How does a protein get a grip on a surface made largely of loops, where greasy side chains lie among exposed backbone groups and acidic residues? Covering the grease is favorable, but each polar group buried along the way gives up its water and needs a new partner. That was the problem posed by this site on the Tat proofreading chaperone DmsD from Yersiniaceae, and the binder was a nanobody of 118 residues. Every structure and binding outcome here came from computational prediction, not from measurement.

The target sequence was: MSAESISLTGKVLGATLFYPPGTEEVQPLVALLKANEWMSQWPFASEEAKNQARQMFSQIDAAPENLDDAYQRLFVGPYALPAPPWGSVYLDKESVVFGDSTLALRQWMRENGIEPHLAQAEPEDHIGLLLMMSAWLAENSPSLLDDFLTLHVLPWAGRYFELLIQRAEHPFYLGVALLAGSTLQGWKQQRGLQTPVVDLYF

The starting nanobody was: EVQLVESGGGLVQPGGSLRLSCAASGFTFGIYFDSWVRQAPGKGLEWIGRIFDDLLTNYNPSLKSLVTISRDNSKNTLYLQMNSLRAEDTATYYCARSSILSPGDTYWGQGTTVTVSS

Predicted complex (target, then binder):
Amino acid sequence: MSAESISLTGKVLGATLFYPPGTEEVQPLVALLKANEWMSQWPFASEEAKNQARQMFSQIDAAPENLDDAYQRLFVGPYALPAPPWGSVYLDKESVVFGDSTLALRQWMRENGIEPHLAQAEPEDHIGLLLMMSAWLAENSPSLLDDFLTLHVLPWAGRYFELLIQRAEHPFYLGVALLAGSTLQGWKQQRGLQTPVVDLYF
Amino acid sequence: EVQLVESGGGLVQPGGSLRLSCAASGFTFGIYFDSWVRQAPGKGLEWIGRIFDDLLTNYNPSLKSLVTISRDNSKNTLYLQMNSLRAEDTATYYCARSSILSPGDTYWGQGTTVTVSS
Repeated sequence: MSAESISLTGKVLGATLFYPPGTEEVQPLVALLKANEWMSQWPFASEEAKNQARQMFSQIDAAPENLDDAYQRLFVGPYALPAPPWGSVYLDKESVVFGDSTLALRQWMRENGIEPHLAQAEPEDHIGLLLMMSAWLAENSPSLLDDFLTLHVLPWAGRYFELLIQRAEHPFYLGVALLAGSTLQGWKQQRGLQTPVVDLYF
Repeated sequence: EVQLVESGGGLVQPGGSLRLSCAASGFTFGIYFDSWVRQAPGKGLEWIGRIFDDLLTNYNPSLKSLVTISRDNSKNTLYLQMNSLRAEDTATYYCARSSILSPGDTYWGQGTTVTVSS
């Protein structure tokens, strides 16, 4: 289990949580997750979590809410989001978007020579962006990965996936949340990381 | 009482431009994001974009070359600038304000109608 395995899982899970499902980035991932082949090849996550996610993915085509509407409801608006996907909502005292934890992430990136290339559609602490950044670091700057996960992902992402499991309703995003939560736990265990003890405000 | 009021709608020729306003009043201090949404006759709601308190914007990719969302905090007013208007942009345009802290708390304006016709 290598940096390649973290890169693969981070790219898949990050893209499914960041891009609309009708895009070229996600359409093939939906097809991949609906098939059975990924089950034996997924390098992290408990067998229980993988089985639960597979069961959810089998229900996508029967869901009464279409996948694009679920994405809009869970990640975009105009209604209040059931599980806000930004780290500062959980980490900062007022549960704000662009809080002190967002500024700390920007500072960490600058100190480590990482430039966001984004024509920025989302705050940098969006869970999908953080998972894709984890993948990029695993491939390109693996010495930074443990600090990144410990400082900017692990303190809040578990709570985020807990809420997404409770509130997603759509089987695709419920399956992704189950898989992502267990996968992140596997990353933590493989790398011997500890989640910092912090107060969460959401 | 909280209120969002859209204005600036009307008849415009194809290729023209229009700026819509959404005046907010009565909101308590809190953490919100604001959105523009439109509904063409006989169609569902189409999300145009949203703006956060620090003015970061996010757009529907199919519309982002045609629209700009901005906000004037001193006037508590949200704007939608629309350019190069087409007949298919004929719709009722709504603003919405959603709470970050209270899922399910979304407030809507009454809408302003834009008609793009020769």

Numbering runs sequentially along each chain, not by an antibody scheme, and residues belong to the binder unless marked as the target's. Each trial was built on the best design so far, the parent, and compared with it.

The first trial made the substitution D105->E in CDR3, where the aspartate only grazed target A80. The predicted outcome was a gain of affinity, and this variant became the parent. The longer glutamate also just grazed target A80, so the contacts did not explain the gain.

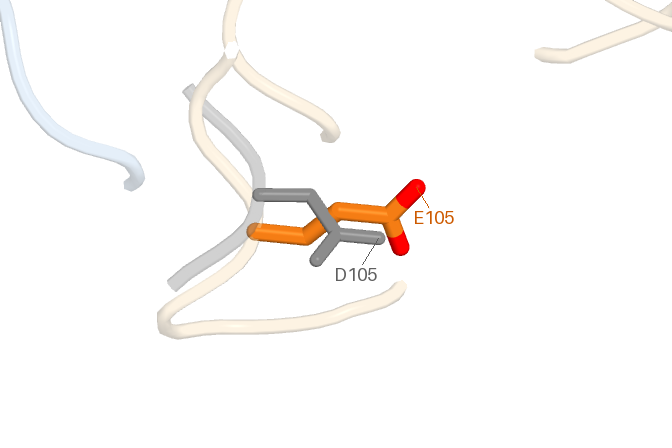
D105->E is shown with the old side chain gray and the new one orange; target residues, blue in close-ups, are too distant to be drawn here. In every panel, a dashed line is a polar contact in that particular model; the text goes by what most predictions agree on, which may be fewer bonds.

Next came L56->G/S98->H. In CDR2, L56 had rested against target A121, E122 and P123, while S98 in CDR3 had hydrogen-bonded to the backbone of target P78 and A80. Where this pair was introduced, predicted affinity fell steeply. The variant could not be placed reliably on the target. Lost packing and crowding by the histidine ring were both plausible causes.

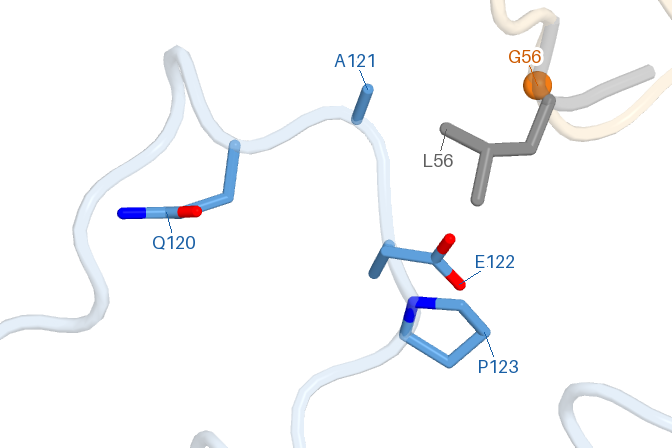
L56->G is laid onto the parent's pose beside target Q120, A121, E122 and P123.

The third trial, L56->A, changed only the leucine lying on target A121 to P123. Taken on its own, it appeared to disfavor binding in the model. Alanine scarcely reached target A121, and N58 lost its hydrogen bond to that residue's backbone, although F52 picked up target P123. A methyl group was probably too short to support this loop.

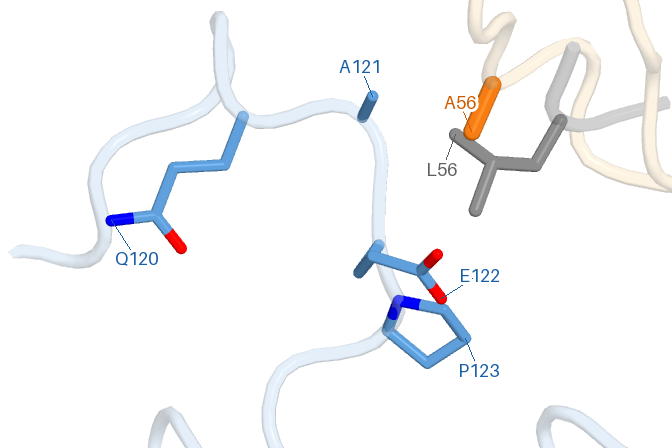
L56->A is shown with target Q120 through P123.

In F52->Y/S102->W, the CDR2 phenylalanine had packed against target W86 and V97, and the CDR3 serine had brushed target A80. The computed verdict for binding was severe impairment. Y52 kept its contacts, added target F98 and P123, and hydrogen-bonded to target E122, while W102 remained peripheral. However, N58 lost its bond to target A121. The new hydroxyl may have disturbed that loop, though the tryptophan could not be ruled out.

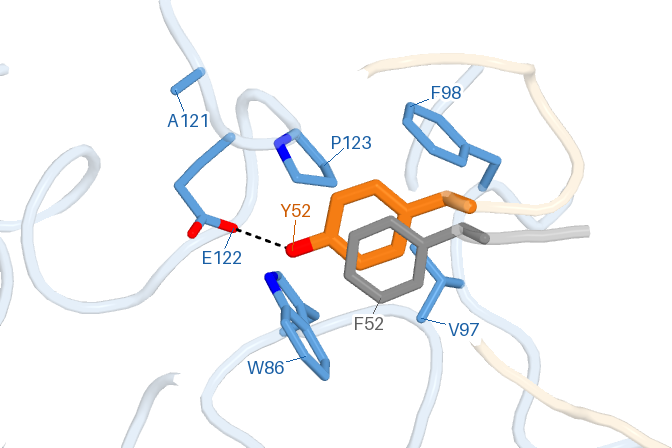
F52->Y is shown among target W86, V97, F98, E122 and P123.

Then came S35->L/R50->F. S35 in CDR1 had touched target P78. R50 in CDR2 had hydrogen-bonded to the backbone of target F75 and V76, leaned on target W86 and formed a salt bridge with target E122. The thing to know about this pair is that it greatly weakened the predicted interaction. No trustworthy pose emerged. Phenylalanine could supply neither arginine's charge nor its hydrogen bonds, a likely cost, and leucine may have crowded the target's proline.

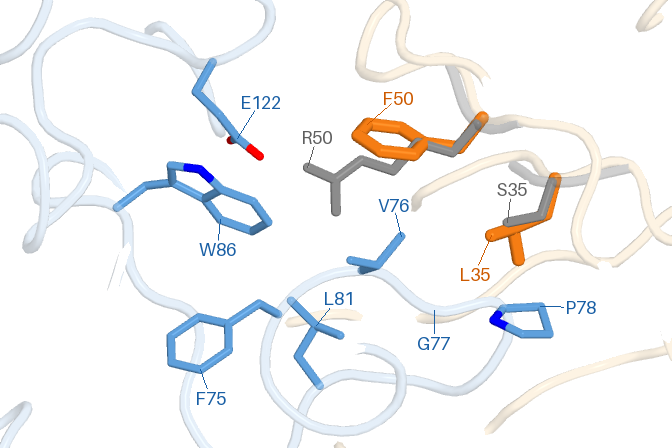
S35->L/R50->F is laid onto the parent's pose near target F75, V76, P78, W86 and E122.

The sixth trial was F33->Y/L56->D. F33 in CDR1 had covered target G77 and L81, and L56 had lain along target A121 to P123. The prediction was a large loss of affinity. The binding geometry was left uncertain, but a carboxylate beside target E122 would be expected to meet repulsion. The tyrosine's share could not be separated out.

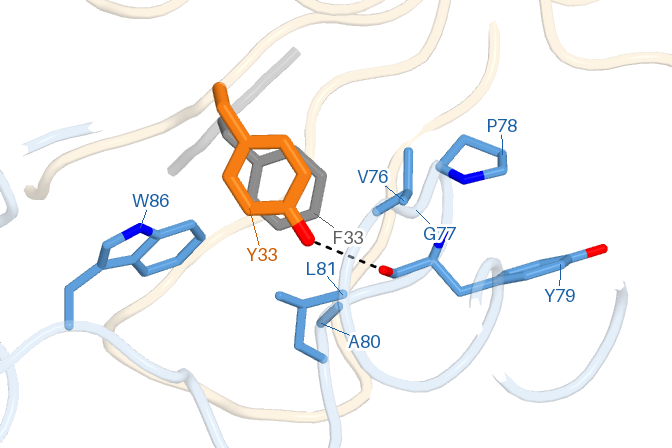
F33->Y is shown with target V76 through L81 and W86.

I100->L altered a CDR3 isoleucine that sat against target V89 and V97. With this substitution, modelled affinity was roughly preserved, and the parent stayed. Leucine shifted onto target V96, apparently trading one hydrophobic contact surface for a comparable one.

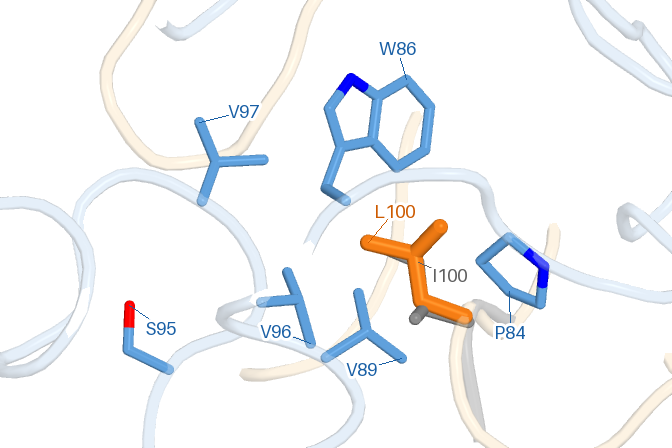
I100->L is shown near target V89, V96 and V97.

F52->I/L101->Y replaced the ring on target W86 and V97, along with a CDR3 leucine on target S95. Taken together, these appeared to disfavor predicted binding strongly. Both new residues kept those partners, and Y101 added target F202. Elsewhere, I31 lost target V96, D54 lost target F98, and N58 lost its bond to target A121. Swapping a flat ring for a branched chain may have shifted the neighboring loops, but so might the bulkier tyrosine.

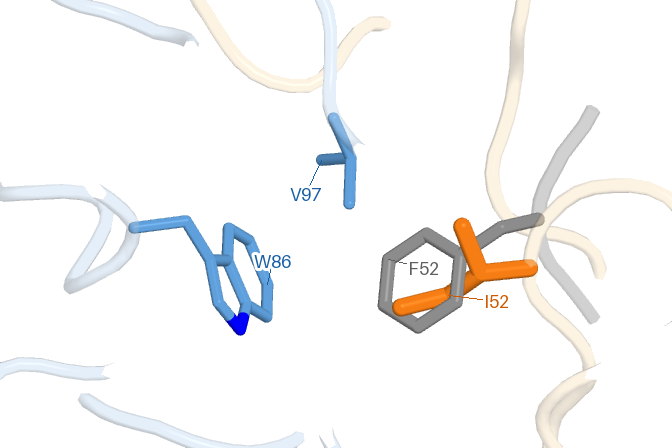
F52->I is shown against target W86 and V97.

The ninth trial, P103->M, changed a CDR3 proline that touched target P82 and F202. The computed verdict was essentially no change, so it was not carried forward. Methionine only skimmed target L81 and R167, and L101 left target S95. Meanwhile S102 bonded to the backbone of target P82, F33 reached target P78, and F52 reached target P123. These gains and losses seemed to cancel.

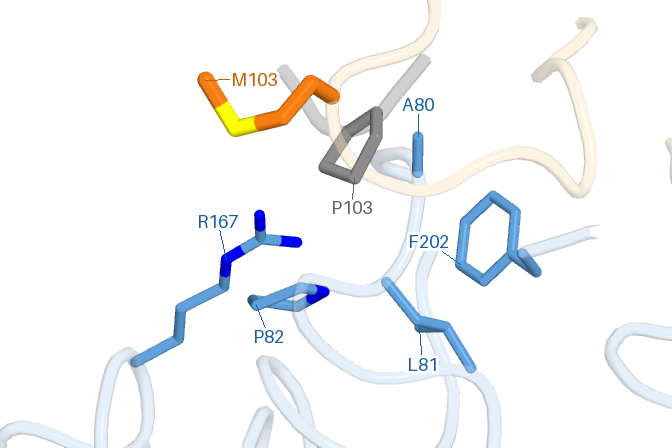
P103->M is shown with target L81, P82, R167 and F202.

T106->L replaced a CDR3 threonine that lay against target Y79 and hydrogen-bonded to the backbone of target A80. This single substitution greatly weakened the modelled interaction. Leucine still met target Y79, but the hydrogen bond vanished, S98 lost its hold on target A80, and F33 lost target L81. A small polar side chain here probably kept the target's loop seated for several neighbors at once.

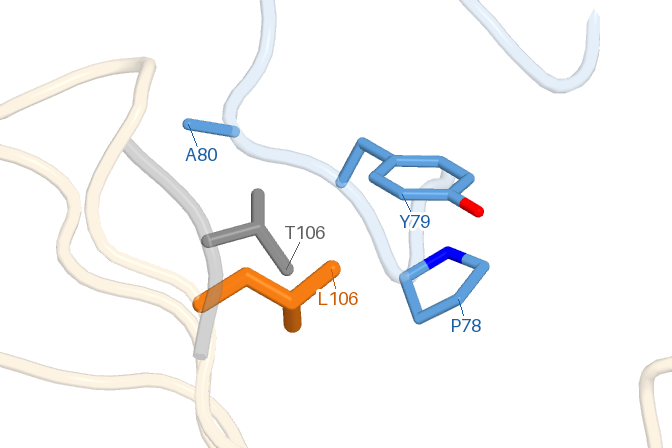
T106->L is shown beside target P78, Y79 and A80.

In S98->Y/P103->E, the serine had bonded to the backbone of target P78 and A80, and the proline had met target P82 and F202. The predicted outcome was a heavy loss of affinity. Y98 touched target A80 but made neither hydrogen bond, and E103 found no lasting partner. A new bond from T106 to target P78 and contact from F52 to target P123 did not compensate. The ring likely fitted poorly so close to the backbone, though the glutamate may have contributed.

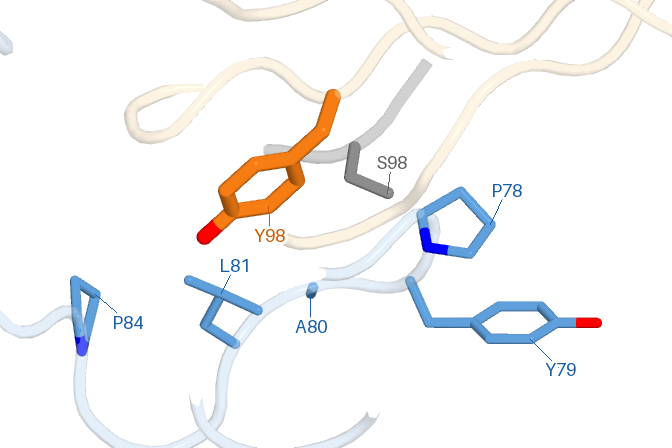
S98->Y is shown with target P78 through L81 and P84.

I100->V trimmed one carbon from the side chain on target V89 and V97. Where it was made, predicted affinity held about level, and the parent was retained. Valine kept both partners and F52 gained target P123, which suggested that the extra carbon was dispensable.

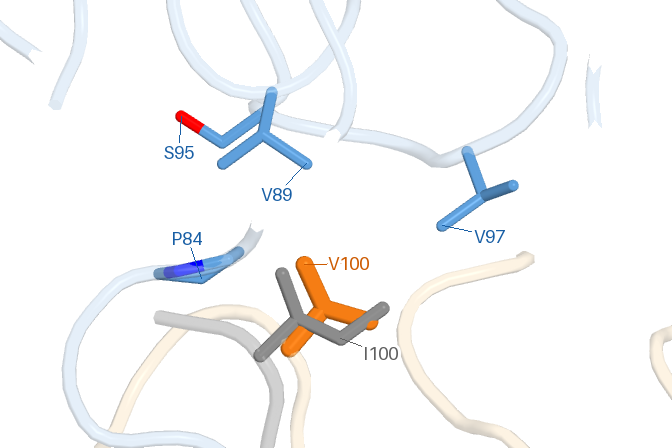
I100->V is shown near target P84, V89, S95 and V97.

The next trial was I31->S/D54->N. I31 in CDR1 had packed against target S95 and V96, and D54 in CDR2 against target F98. Together, the substitutions appeared to favor binding in the model, and this variant became the parent. S31 only brushed target E94, S95 and V96, while N54 stayed on target F98. Serine may have suited this polar edge, or removing a negative charge may have helped near an acidic surface; neither was tested alone.

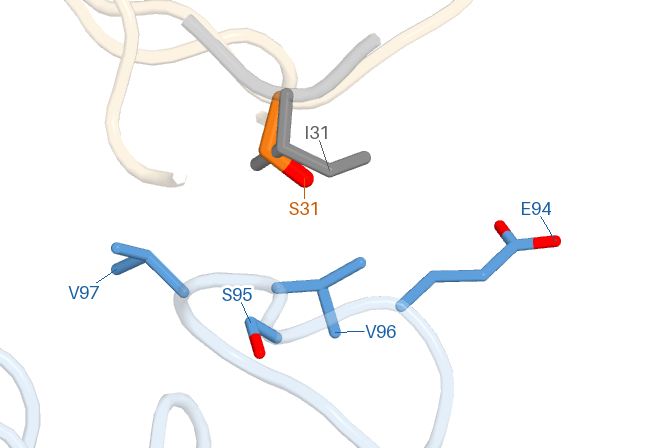
I31->S is shown with target E94 through V97.

I100->L was then tried on this parent, where isoleucine still touched target V89 and V97. The computed verdict was no appreciable change, and isoleucine stayed. Leucine held only target V97, while N54 lost its packing on target F98 and N58 its packing on target A121. The position seemed tolerant of different aliphatic shapes.

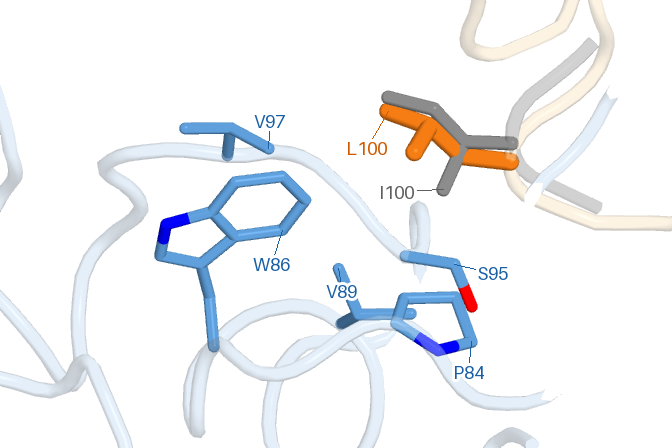
I100->L is shown among target P84, W86, V89, S95 and V97.

G30->S/S98->T changed a CDR1 glycine with no steady partner and the serine bonded to the backbone of target P78 and A80. The pair strengthened the predicted interaction and was carried forward. S30 hydrogen-bonded to target E94, and S31 to the backbone of target S95. T98 kept the bond to target P78 but only packed against target A80. Along CDR3, I100 traded target V97 for target P84, S102 took over target F202 from P103, and L101 left target S95. Either the new CDR1 bonds or this repacking could have produced the gain.

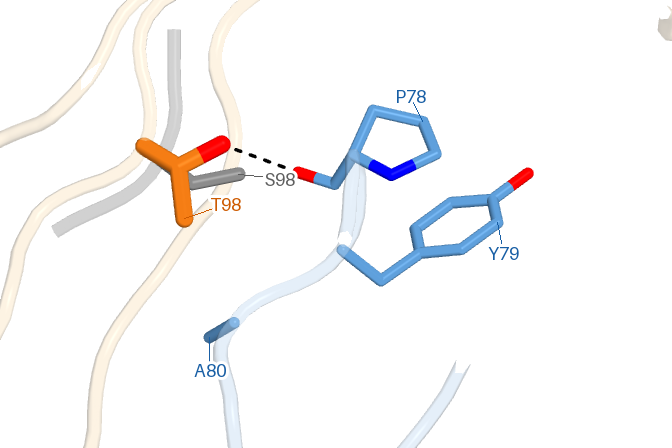
S98->T is shown beside target P78, Y79 and A80.

R50->Y/L56->W replaced the arginine that engaged target F75, V76, W86 and E122, and the leucine now lying on target F98 and A121 to P123. The predicted outcome was a large loss of affinity, and the parent stood. The model settled on no dependable pose. Tyrosine could not reproduce the salt bridge, and tryptophan may have been too large for leucine's place.

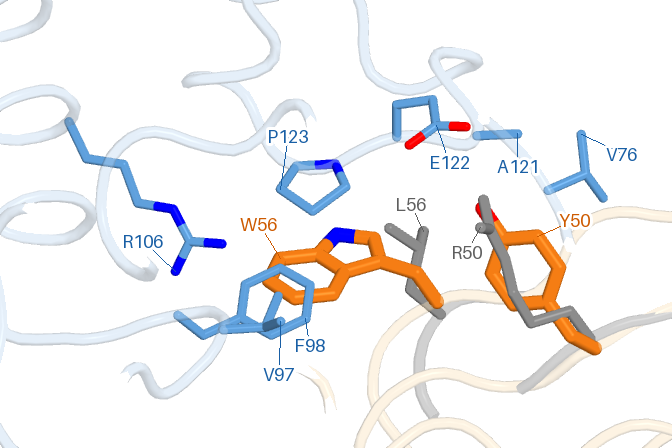
R50->Y/L56->W is laid onto the parent's pose near target V76, F98, A121, E122 and P123.

The best design overall therefore carried G30->S/I31->S/D54->N/S98->T/D105->E. It was predicted to bind far better than the start, with a confidently modelled interface.

Its sequence was: EVQLVESGGGLVQPGGSLRLSCAASGFTFSSYFDSWVRQAPGKGLEWIGRIFDNLLTNYNPSLKSLVTISRDNSKNTLYLQMNSLRAEDTATYYCARTSILSPGETYWGQGTTVTVSS

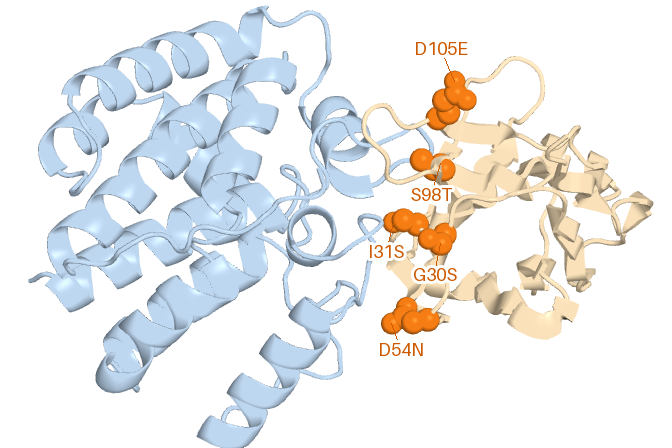
The final complex is shown with the target pale blue, the binder pale orange, and side chains that differ from the start as orange spheres.

So what did this target want? Along its loop from P78 to A80, the predictions favored small hydroxyl-bearing binder residues, serine or threonine at 98 and threonine at 106, surrounded by packing from F33, V37, W47 and W108. Around target W86 and E122, they favored keeping R50 for its charge and backbone bonds, phenylalanine at 52 and leucine at 56, with N58 bonded to target A121. Near target E94 and S95 they favored serines at 30 and 31, and elsewhere a neutral N54 and, for no evident reason, E105. Position 100 accepted isoleucine, leucine or valine.

The clearest things to avoid in these predictions were shortening L56 and placing leucine at 106. Aromatic rings at 50 or 98, an acid or a bulky ring at 56, and replacements for F52 also fared badly, although those warnings, like the preferences at 30, 31, 54 and 98, rested on paired substitutions.